Designing an antibody Fv against Klebsiella phage Gp27

The surface this antibody covers is a mix of helix and loop, with a hydrophobic patch flanked by serines and arginines. It belongs to a Gp27 family phage protein from Klebsiella, of which this sequence may be just one domain.

Target: MARTSPIDRLPADIKNQLYKELINTNFTDYDHIYSWLIGKGFNISRSSIHRYSVKHKDEIIGLSYEDRIKKANLRLSALNIASQLYSGEAPNDIKNRAELILKWAFIQ

Starting Fv: VH: EVQLVESGGGLVQPGGSLRLSCAASGFTISDYQMHWVRQAPGKGLEWVAVVYPKYGVINYADSVKGRFTISADTSKNTAYLQMNSLRAEDTAVYYCSRTDADYDGAMDYWGQGTLVTVSS VL: DIQMTQSPSSLSASVGDRVTITCRASQDIYDSLAWYQQKPGKAPKLLIYSVDTLQSGVPSRFSGSRSGTDFTLTISSLQPEDFATYYCQQGDWSKFVWTFGQGTKVEIK

Predicted complex (target, then binder):
């Protein structure tokens, strides 16, 4: 049975801000998150924050159903393009080509 | 290595005062939740107080609120428990302990304890 | 406040026996459950934190588990050095309050 987390019992405004802090730090600064929660009066361990964030990463990123469908369609379009450009390659290789096309399209 | 050394215990009359010290080495106490936990003779463990110096968090068990004050001197890396208006039921061995941020409230290191006896 | 009800208060067992000790929380304490061993005249020693994570240096015969708000410490094969009193403990994530169970004295036959 999956463990429950005290993060699910946080006041909604605190939980929403926790999600923003995880996104803003790209899931890399649990010391900051821990410190911030202590300052709000919540004694939630760094380990518990990390376990929760890993388990709930997609939810934390806040992708709407429409955003998820749009992202999926972009990935399928890239796969279609890769299939045309690299006809004859193995499926996993074509998928990797599609990932590169998608990365290029989002230029960071 | 992490060490916690309590001192300041002794014999005191009811209504009296006593100050306990917990000298820490091997870590910086401001980064940890520092606790006092007591154990009356032949009895179980009872949590007394916490201080988290970095964040200014302090809390007490109901049994000692208003009588005991926990504090920390980060320049001396030492936590204190000021005990006022002592009662016979405060007779116990007093342990200092700490909680790491990763331990879900568990106390990973403990001192040896110091005995406080409140008796007429 | 959260109450921790530990059972049994004492038990006797032989070397090699499987021993279980139970601790019940009065409400959900999530992963904030620890187990301690205390020998006479000594400070408590942390055995298990976060319900089931073994502290460094603790023998693998010790394990922790949970079912809802019931928590269990298991010693798979009791050794003579395991004669001690065992305590469970919770830390309240919302109030900065800690509570210990009443303790279980384990006697080796």
């Amino acid at each position: 049975m999956a463990r429950t987390s005290p993060i699910d019992r946080l006041p909604a405004d605190i939980k929403n801000q926790l999600y923003k802090e995880l996104i803003n730090t790209n899931f890399t600064d649990y010391d900051h998150i821990y410190s911030w929660l202590i300052g709000k009066g919540f004694n939630i361990s760094r380990s518990s924050i990390h376990r929760y964030s890993v388990k709930h990463k997609d939810e934390i990123i806040g992708l709407s159903y429409e955003d998820r469908i749009k992202k999926a369609n972009l990935r399928l379009s890239a796969l279609n393009i890769a299939s045309q450009l690299y006809s004859g390659e193995a499926p996993n290789d074509i998928k990797n080509r599609a990932e590169l096309i998608l990365k290029w399209a989002f230029i960071q | 290595e992490v060490q916690l050394v309590e001192s300041g215990g002794g014999l005191v009359q009811p209504g009296g005062s006593l100050r306990l010290s917990c000298a820490a080495s091997g870590f910086t106490i401001s980064d940890y939740q520092m606790h006092w936990v007591r154990q009356a003779p032949g009895k179980g463990l009872e949590w007394v107080a916490v201080v988290y110096p970095k964040y200014g968090v302090i809390n007490y068990a109901d049994s000692v609120k208003g009588r005991f004050t926990i504090s920390a001197d980060t320049s001396k890396n030492t936590a204190y428990l000021q005990m006022n208006s002592l009662r016979a039921e405060d007779t116990a061995v007093y342990y200092c302990s700490r909680t790491d941020a990763d331990y879900d409230g568990a106390m990973d290191y403990w001192g040896q304890g110091t005995l406080v006896t409140v008796s007429s | 406040d959260i109450q921790m009800t530990q059972s049994p208060s004492s038990l006797s067992a032989s070397v090699g026996d499987r021993v279980t000790i139970t601790c019940r929380a009065s409400q959900d304490i999530y992963d904030s459950l620890a187990w301690y061993q205390q020998k006479p005249g000594k400070a408590p020693k942390l055995l298990i934190y976060s319900v089931d994570t073994l502290q460094s240096g603790v023998p693998s015969r010790f394990s922790g588990s949970r079912s809802g708000t019931d928590f269990t410490l298991t010693i798979s094969s009791l050794q003579p050095e395991d004669f001690a009193t065992y305590y469970c403990q919770q830390g309240d994530w919302s109030k900065f309050v800690w509570t210990f169970g009443q303790g279980t004295k384990v006697e080796i036959k």

HC and LC mark the antibody's heavy and light chains, numbered sequentially along each. All structures and changes in binding here come from computation, not from experiment.

1. LC V51A changes a CDR-L2 residue with no stable target contact, and LC F96I replaces a CDR-L3 ring lying against target I38, G41 and N43. The variant is predicted to bind far worse, so the starting design remains the current lead. The model cannot place it reliably. Isoleucine may cover the patch poorly, or V51 may support its loop.

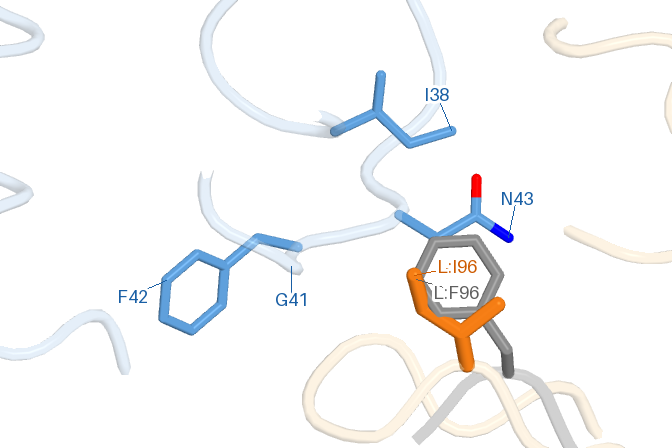
LC F96I beside target I38, G41, F42 and N43, with the old side chain gray, the new one orange and target residues blue. Each close-up shows one of several predicted models, with close polar atoms joined by dashes; the text follows the consensus of the predictions, so the two can differ.

2. HC Y55E replaces a CDR-H2 tyrosine that touches target I38 and hydrogen-bonds to S35. LC Y30F removes the hydroxyl from a CDR-L1 ring resting on target T4, S5 and P6. Predicted binding improves, and both substitutions carry forward. HC E55 lies against target S35 and G39, LC F30 also reaches target R9, and HC Y52 moves its hydrogen bond from target Y34 to S35. Either loop could be responsible.

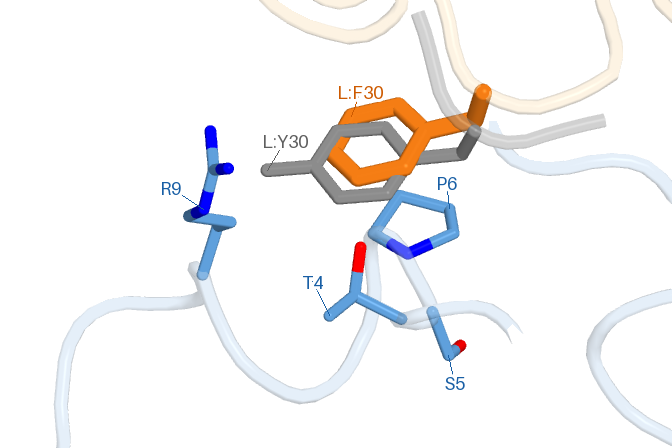
LC Y30F with target T4, S5, P6 and R9.

3. HC D102E lengthens a CDR-H3 acid that pairs with target R46 and hydrogen-bonds to the S47 backbone. LC D28V removes a salt bridge to target R9. By the model, this variant is much less likely to bind, and its placement is uncertain. Disturbing acids at both arginines may be too costly.

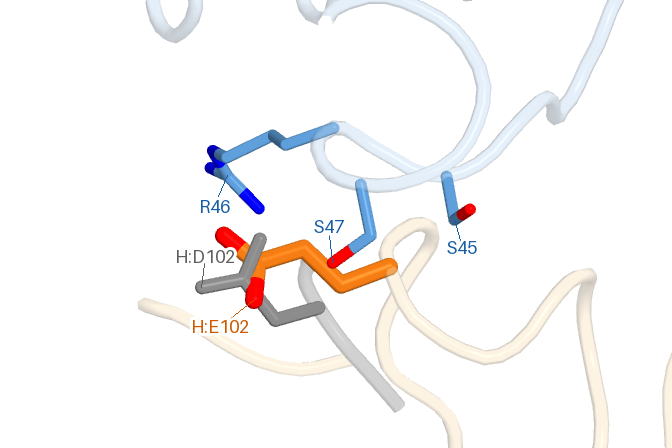
HC D102E with target S45, R46 and S47.

4. HC Q33H changes a CDR-H1 residue hydrogen-bonded to target Y34 and N43. LC W93F shrinks the CDR-L3 ring that covers target P6, R9, F42 and I44. The prediction is much worse binding, without a dependable structure. Phenylalanine offers less surface, and histidine may miss glutamine's partners.

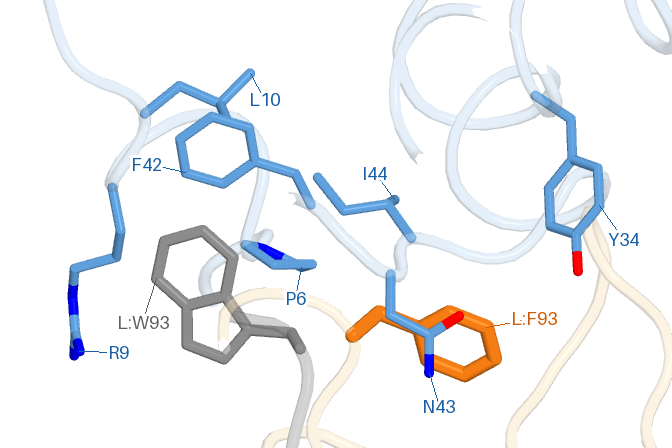
LC W93F overlaid on the earlier pose, near target P6, R9, F42 and I44.

5. HC A101K replaces a CDR-H3 alanine that sits against target Y34 and R46, bonding backbone to backbone with the latter. LC F30Y restores the tyrosine beside target T4, S5, P6 and R9. This pair is predicted to bind better and becomes the current lead. HC K101 keeps alanine's contacts and adds a salt bridge to target D31. That plausibly outweighs its closeness to the positive R46 and the loss of LC contacts with target R9, though the lysine is not tested alone.

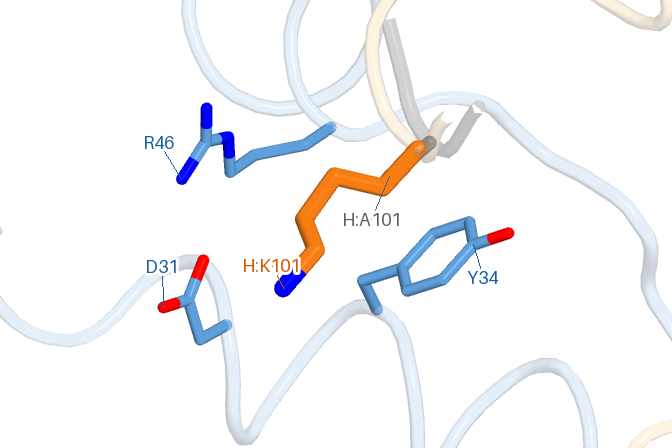
HC A101K with target D31, Y34 and R46.

6. HC D104E extends a CDR-H3 acid hydrogen-bonded to target S45 and S48. LC F96R puts a charge where a ring meets target I38, G41, F42 and N43. The variant is far less likely to bind, by the model. Yet HC E104 adds bonds to target S47 and R51, and LC R96 hydrogen-bonds to the target I38 backbone. These gains may not repay the lost aromatic packing and the broken bond between HC Q33 and target N43.

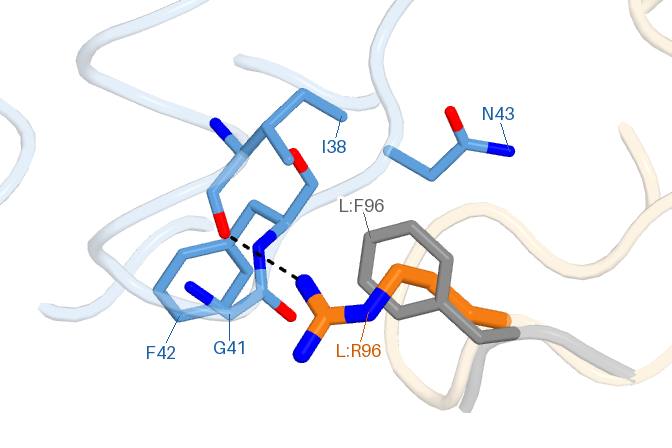
LC F96R with target I38, G41, F42 and N43.

7. HC K101F swaps the lysine paired with target D31 for a ring, while LC D31T removes an acid paired with target R3 and R51. Predicted binding falls sharply, and no trustworthy pose emerges. Neither replacement can form a salt bridge, a likely source of the loss.

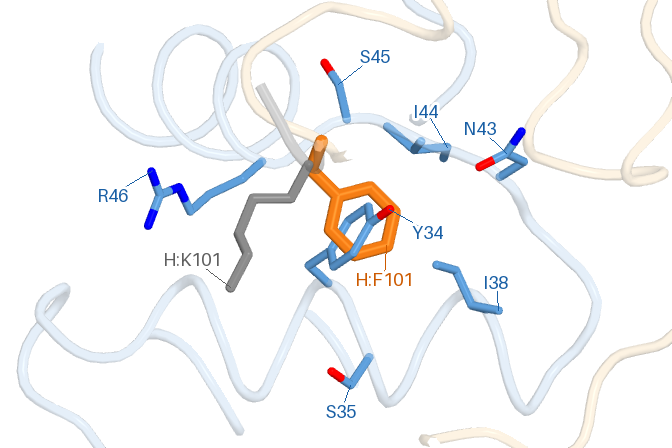
HC K101F overlaid on the earlier pose, near target Y34, S45 and R46.

8. HC K101N and HC D102I neutralize neighbors that engage target D31, Y34, R46 and S47. The model expects far worse binding and cannot settle on an arrangement. CDR-H3 probably suffers from losing its charge complementarity.

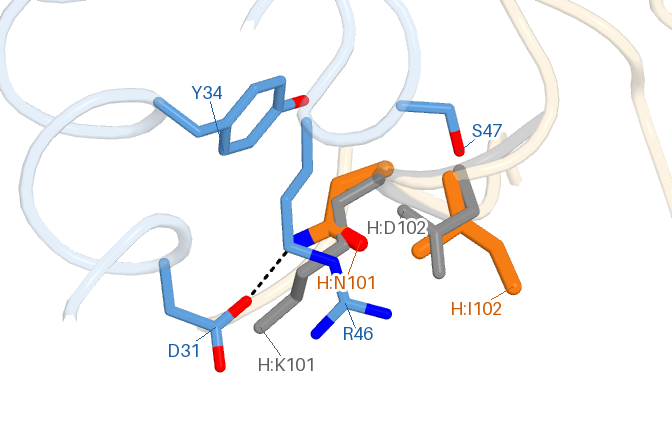
HC K101N and D102I with target D31, Y34, R46 and S47.

9. HC E55I replaces the acid lying against target S35 and G39. HC G56N and LC G91A change glycines that make no lasting target contact. The variant is more likely to bind, by the model, and all three substitutions join the current lead. HC I55 now meets target I38, a natural hydrophobic match, although LC F96 loses touch with target G41 and F42. HC N56 and LC A91 stay off the target but might steady their loops, so the credit cannot be assigned.

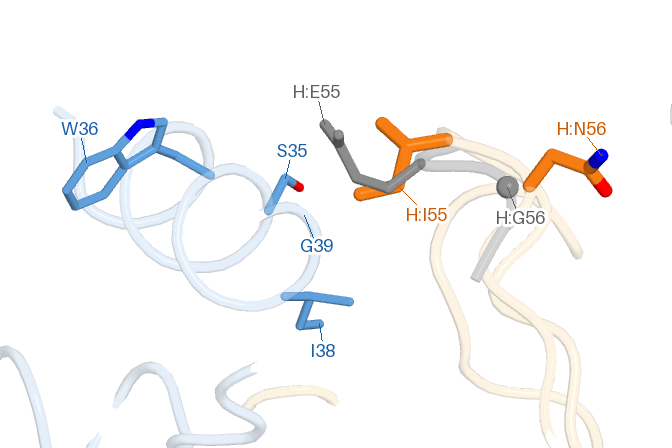
HC E55I and G56N with target S35, W36, I38 and G39.

10. HC K101E reverses the charge facing target D31, and LC W93Y changes the ring over target P6, R9, F42 and I44. Binding is predicted to be much worse, with the complex left uncertain. Repulsion between acids and a smaller ring are both plausible causes.

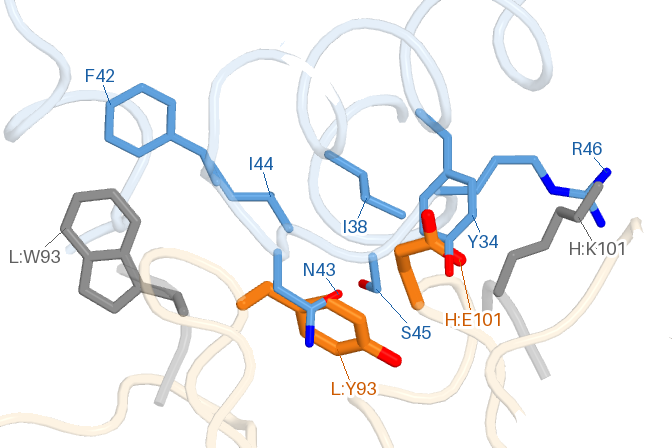
LC W93Y and HC K101E overlaid on the earlier pose, near target Y34, F42, I44 and R46.

11. HC Y52R replaces a CDR-H2 ring set against target Y34, S35 and I38. LC Y30W enlarges the ring along target T4, S5 and P6. This design is much less likely to bind, by the model, which finds no convincing fit. Arginine may suit that uncharged helix face poorly, or tryptophan may be too bulky.

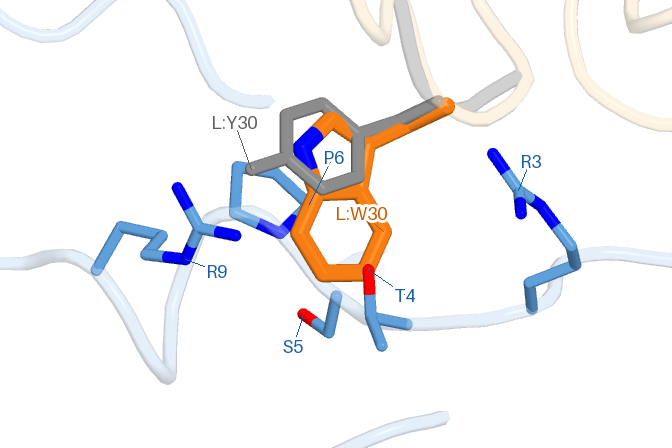
LC Y30W overlaid on the earlier pose, near target T4, S5, P6 and R9.

12. HC D102G strips away the side chain bonded to target R46 and S47, and LC D52H changes an acid that only grazes target M1. Predicted binding is far worse, with no reliable pose. The HC substitution has more contacts to lose, making it the likelier cause.

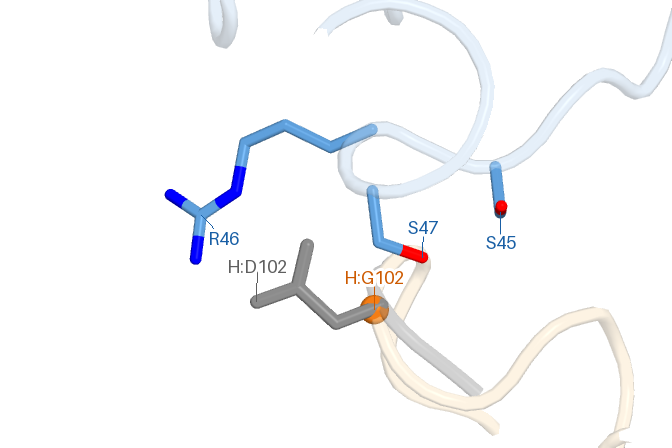
HC D102G overlaid on the earlier pose, near target S45, R46 and S47.

13. HC K101I puts a branched hydrophobe in place of the partner of target D31, while LC W93Y again alters the ring by target P6, R9, F42 and I44. The pair is predicted to bind much worse and cannot be placed with confidence. As in variant 10, both the salt bridge and the tryptophan go, so their effects remain entangled.

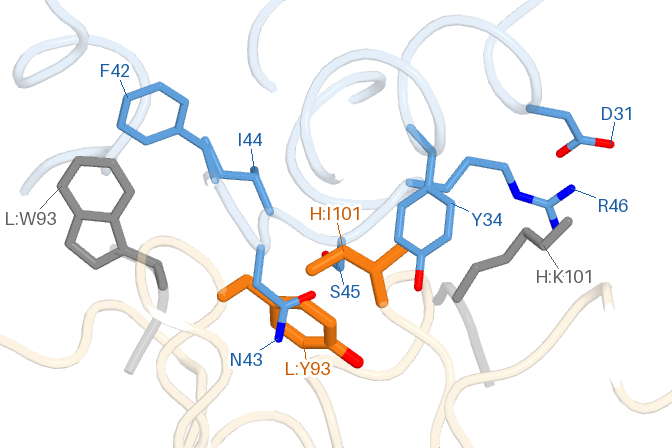
LC W93Y and HC K101I overlaid on the earlier pose, near target D31, Y34, F42 and I44.

14. HC K101I, at the position facing target D31, now comes with HC D104R, which replaces the acid bonded to target S45 and S48. Binding becomes far less likely in the model, and the geometry is unresolved. Besides the missing salt bridge, an arginine near target R51 could be repelled.

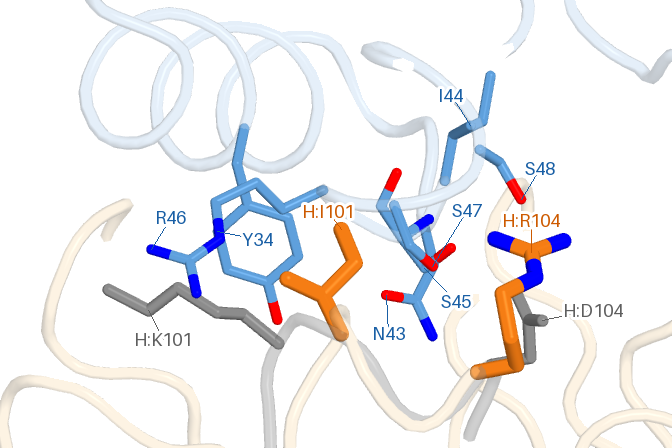
HC K101I and D104R overlaid on the earlier pose, near target Y34, S45, R46 and S48.

15. HC Q33E, Y52D and V57P change residues that together contact target Y34, S35, I38 and N43. A large drop in binding is predicted, without a credible pose. The new acids face uncharged partners, and proline may distort CDR-H2.

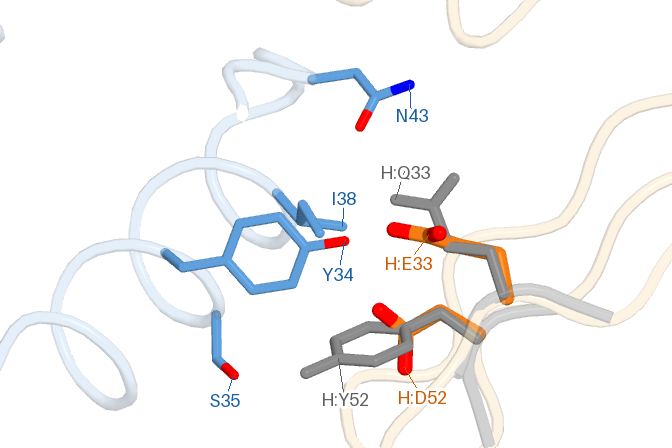
HC Q33E and Y52D overlaid on the earlier pose, near target Y34, S35, I38 and N43.

16. HC K101S shortens the side chain reaching target D31, and LC Y30F revisits the ring beside target T4, S5 and P6. The model predicts far worse binding and gives no firm placement. An earlier lead carried LC F30, which casts suspicion on the serine. But that lead also had a small alanine at HC 101, so the lost salt bridge alone does not explain the result.

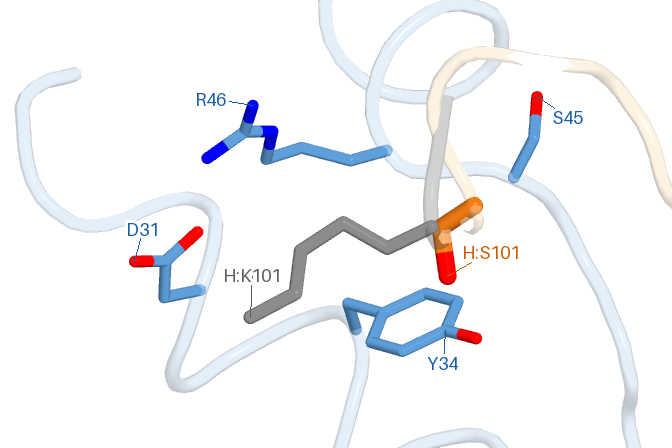
HC K101S overlaid on the earlier pose, near target D31, Y34, S45 and R46.

17. LC D28S changes an acid that now just brushes target T4, and LC W93M puts a flexible chain in place of the ring covering target P6, R9, F42 and I44. The variant is predicted to bind much worse. The antibody shifts: LC S28 makes no stable contact, LC M93 holds only target N43, and HC Q33 loses its hydrogen bonds. This suggests that the broad tryptophan helps fix the orientation.

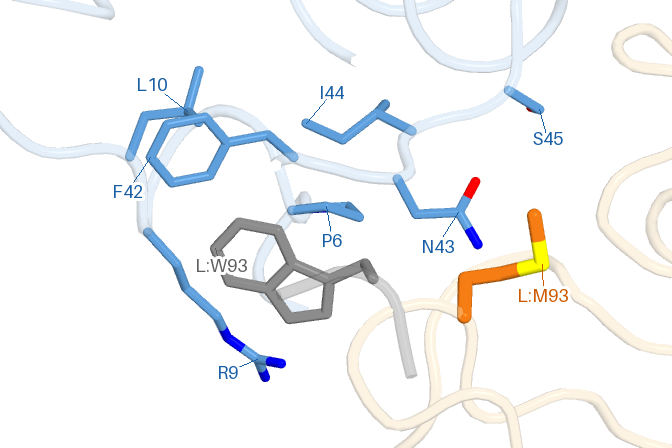
LC W93M with target P6, R9, F42, N43 and I44.

The best design is variant 9, which differs from the start by HC Y55I, G56N and A101K, and LC G91A. It is predicted to bind far better than the starting Fv, and the model is confident of its interface.

Final Fv: VH: EVQLVESGGGLVQPGGSLRLSCAASGFTISDYQMHWVRQAPGKGLEWVAVVYPKINVINYADSVKGRFTISADTSKNTAYLQMNSLRAEDTAVYYCSRTDKDYDGAMDYWGQGTLVTVSS VL: DIQMTQSPSSLSASVGDRVTITCRASQDIYDSLAWYQQKPGKAPKLLIYSVDTLQSGVPSRFSGSRSGTDFTLTISSLQPEDFATYYCQQADWSKFVWTFGQGTKVEIK

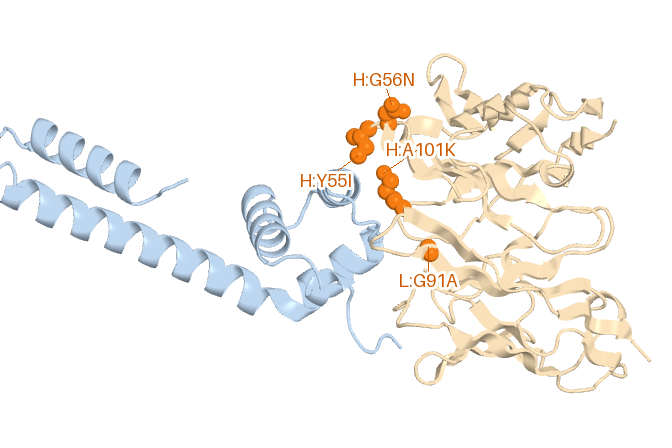
The final complex, with the target pale blue, the antibody pale orange and side chains that differ from the start as orange spheres.

For this target, the predictions favor aromatic and hydrophobic cover bordered by matched charges. Tryptophan at LC 93 spans target P6, R9, F42 and I44, while LC F96 and HC Y52, I55 and V57 gather around target I38. Tyrosine or phenylalanine at LC 30 fits along target T4 to P6, and a neutral glutamine at HC 33 bonds to target Y34 and N43.

Among the charges, they favor lysine at HC 101 for target D31, and short acids at HC 102 for target R46 and S47, at HC 104 for target S45 and S48, and at LC 31 for target R51.

They argue against shrinking the CDR-L3 rings, putting charges in place of HC Y52 or LC F96, and lengthening or removing the CDR-H3 aspartates. Because every variant combines substitutions, these preferences are inferences rather than isolated effects.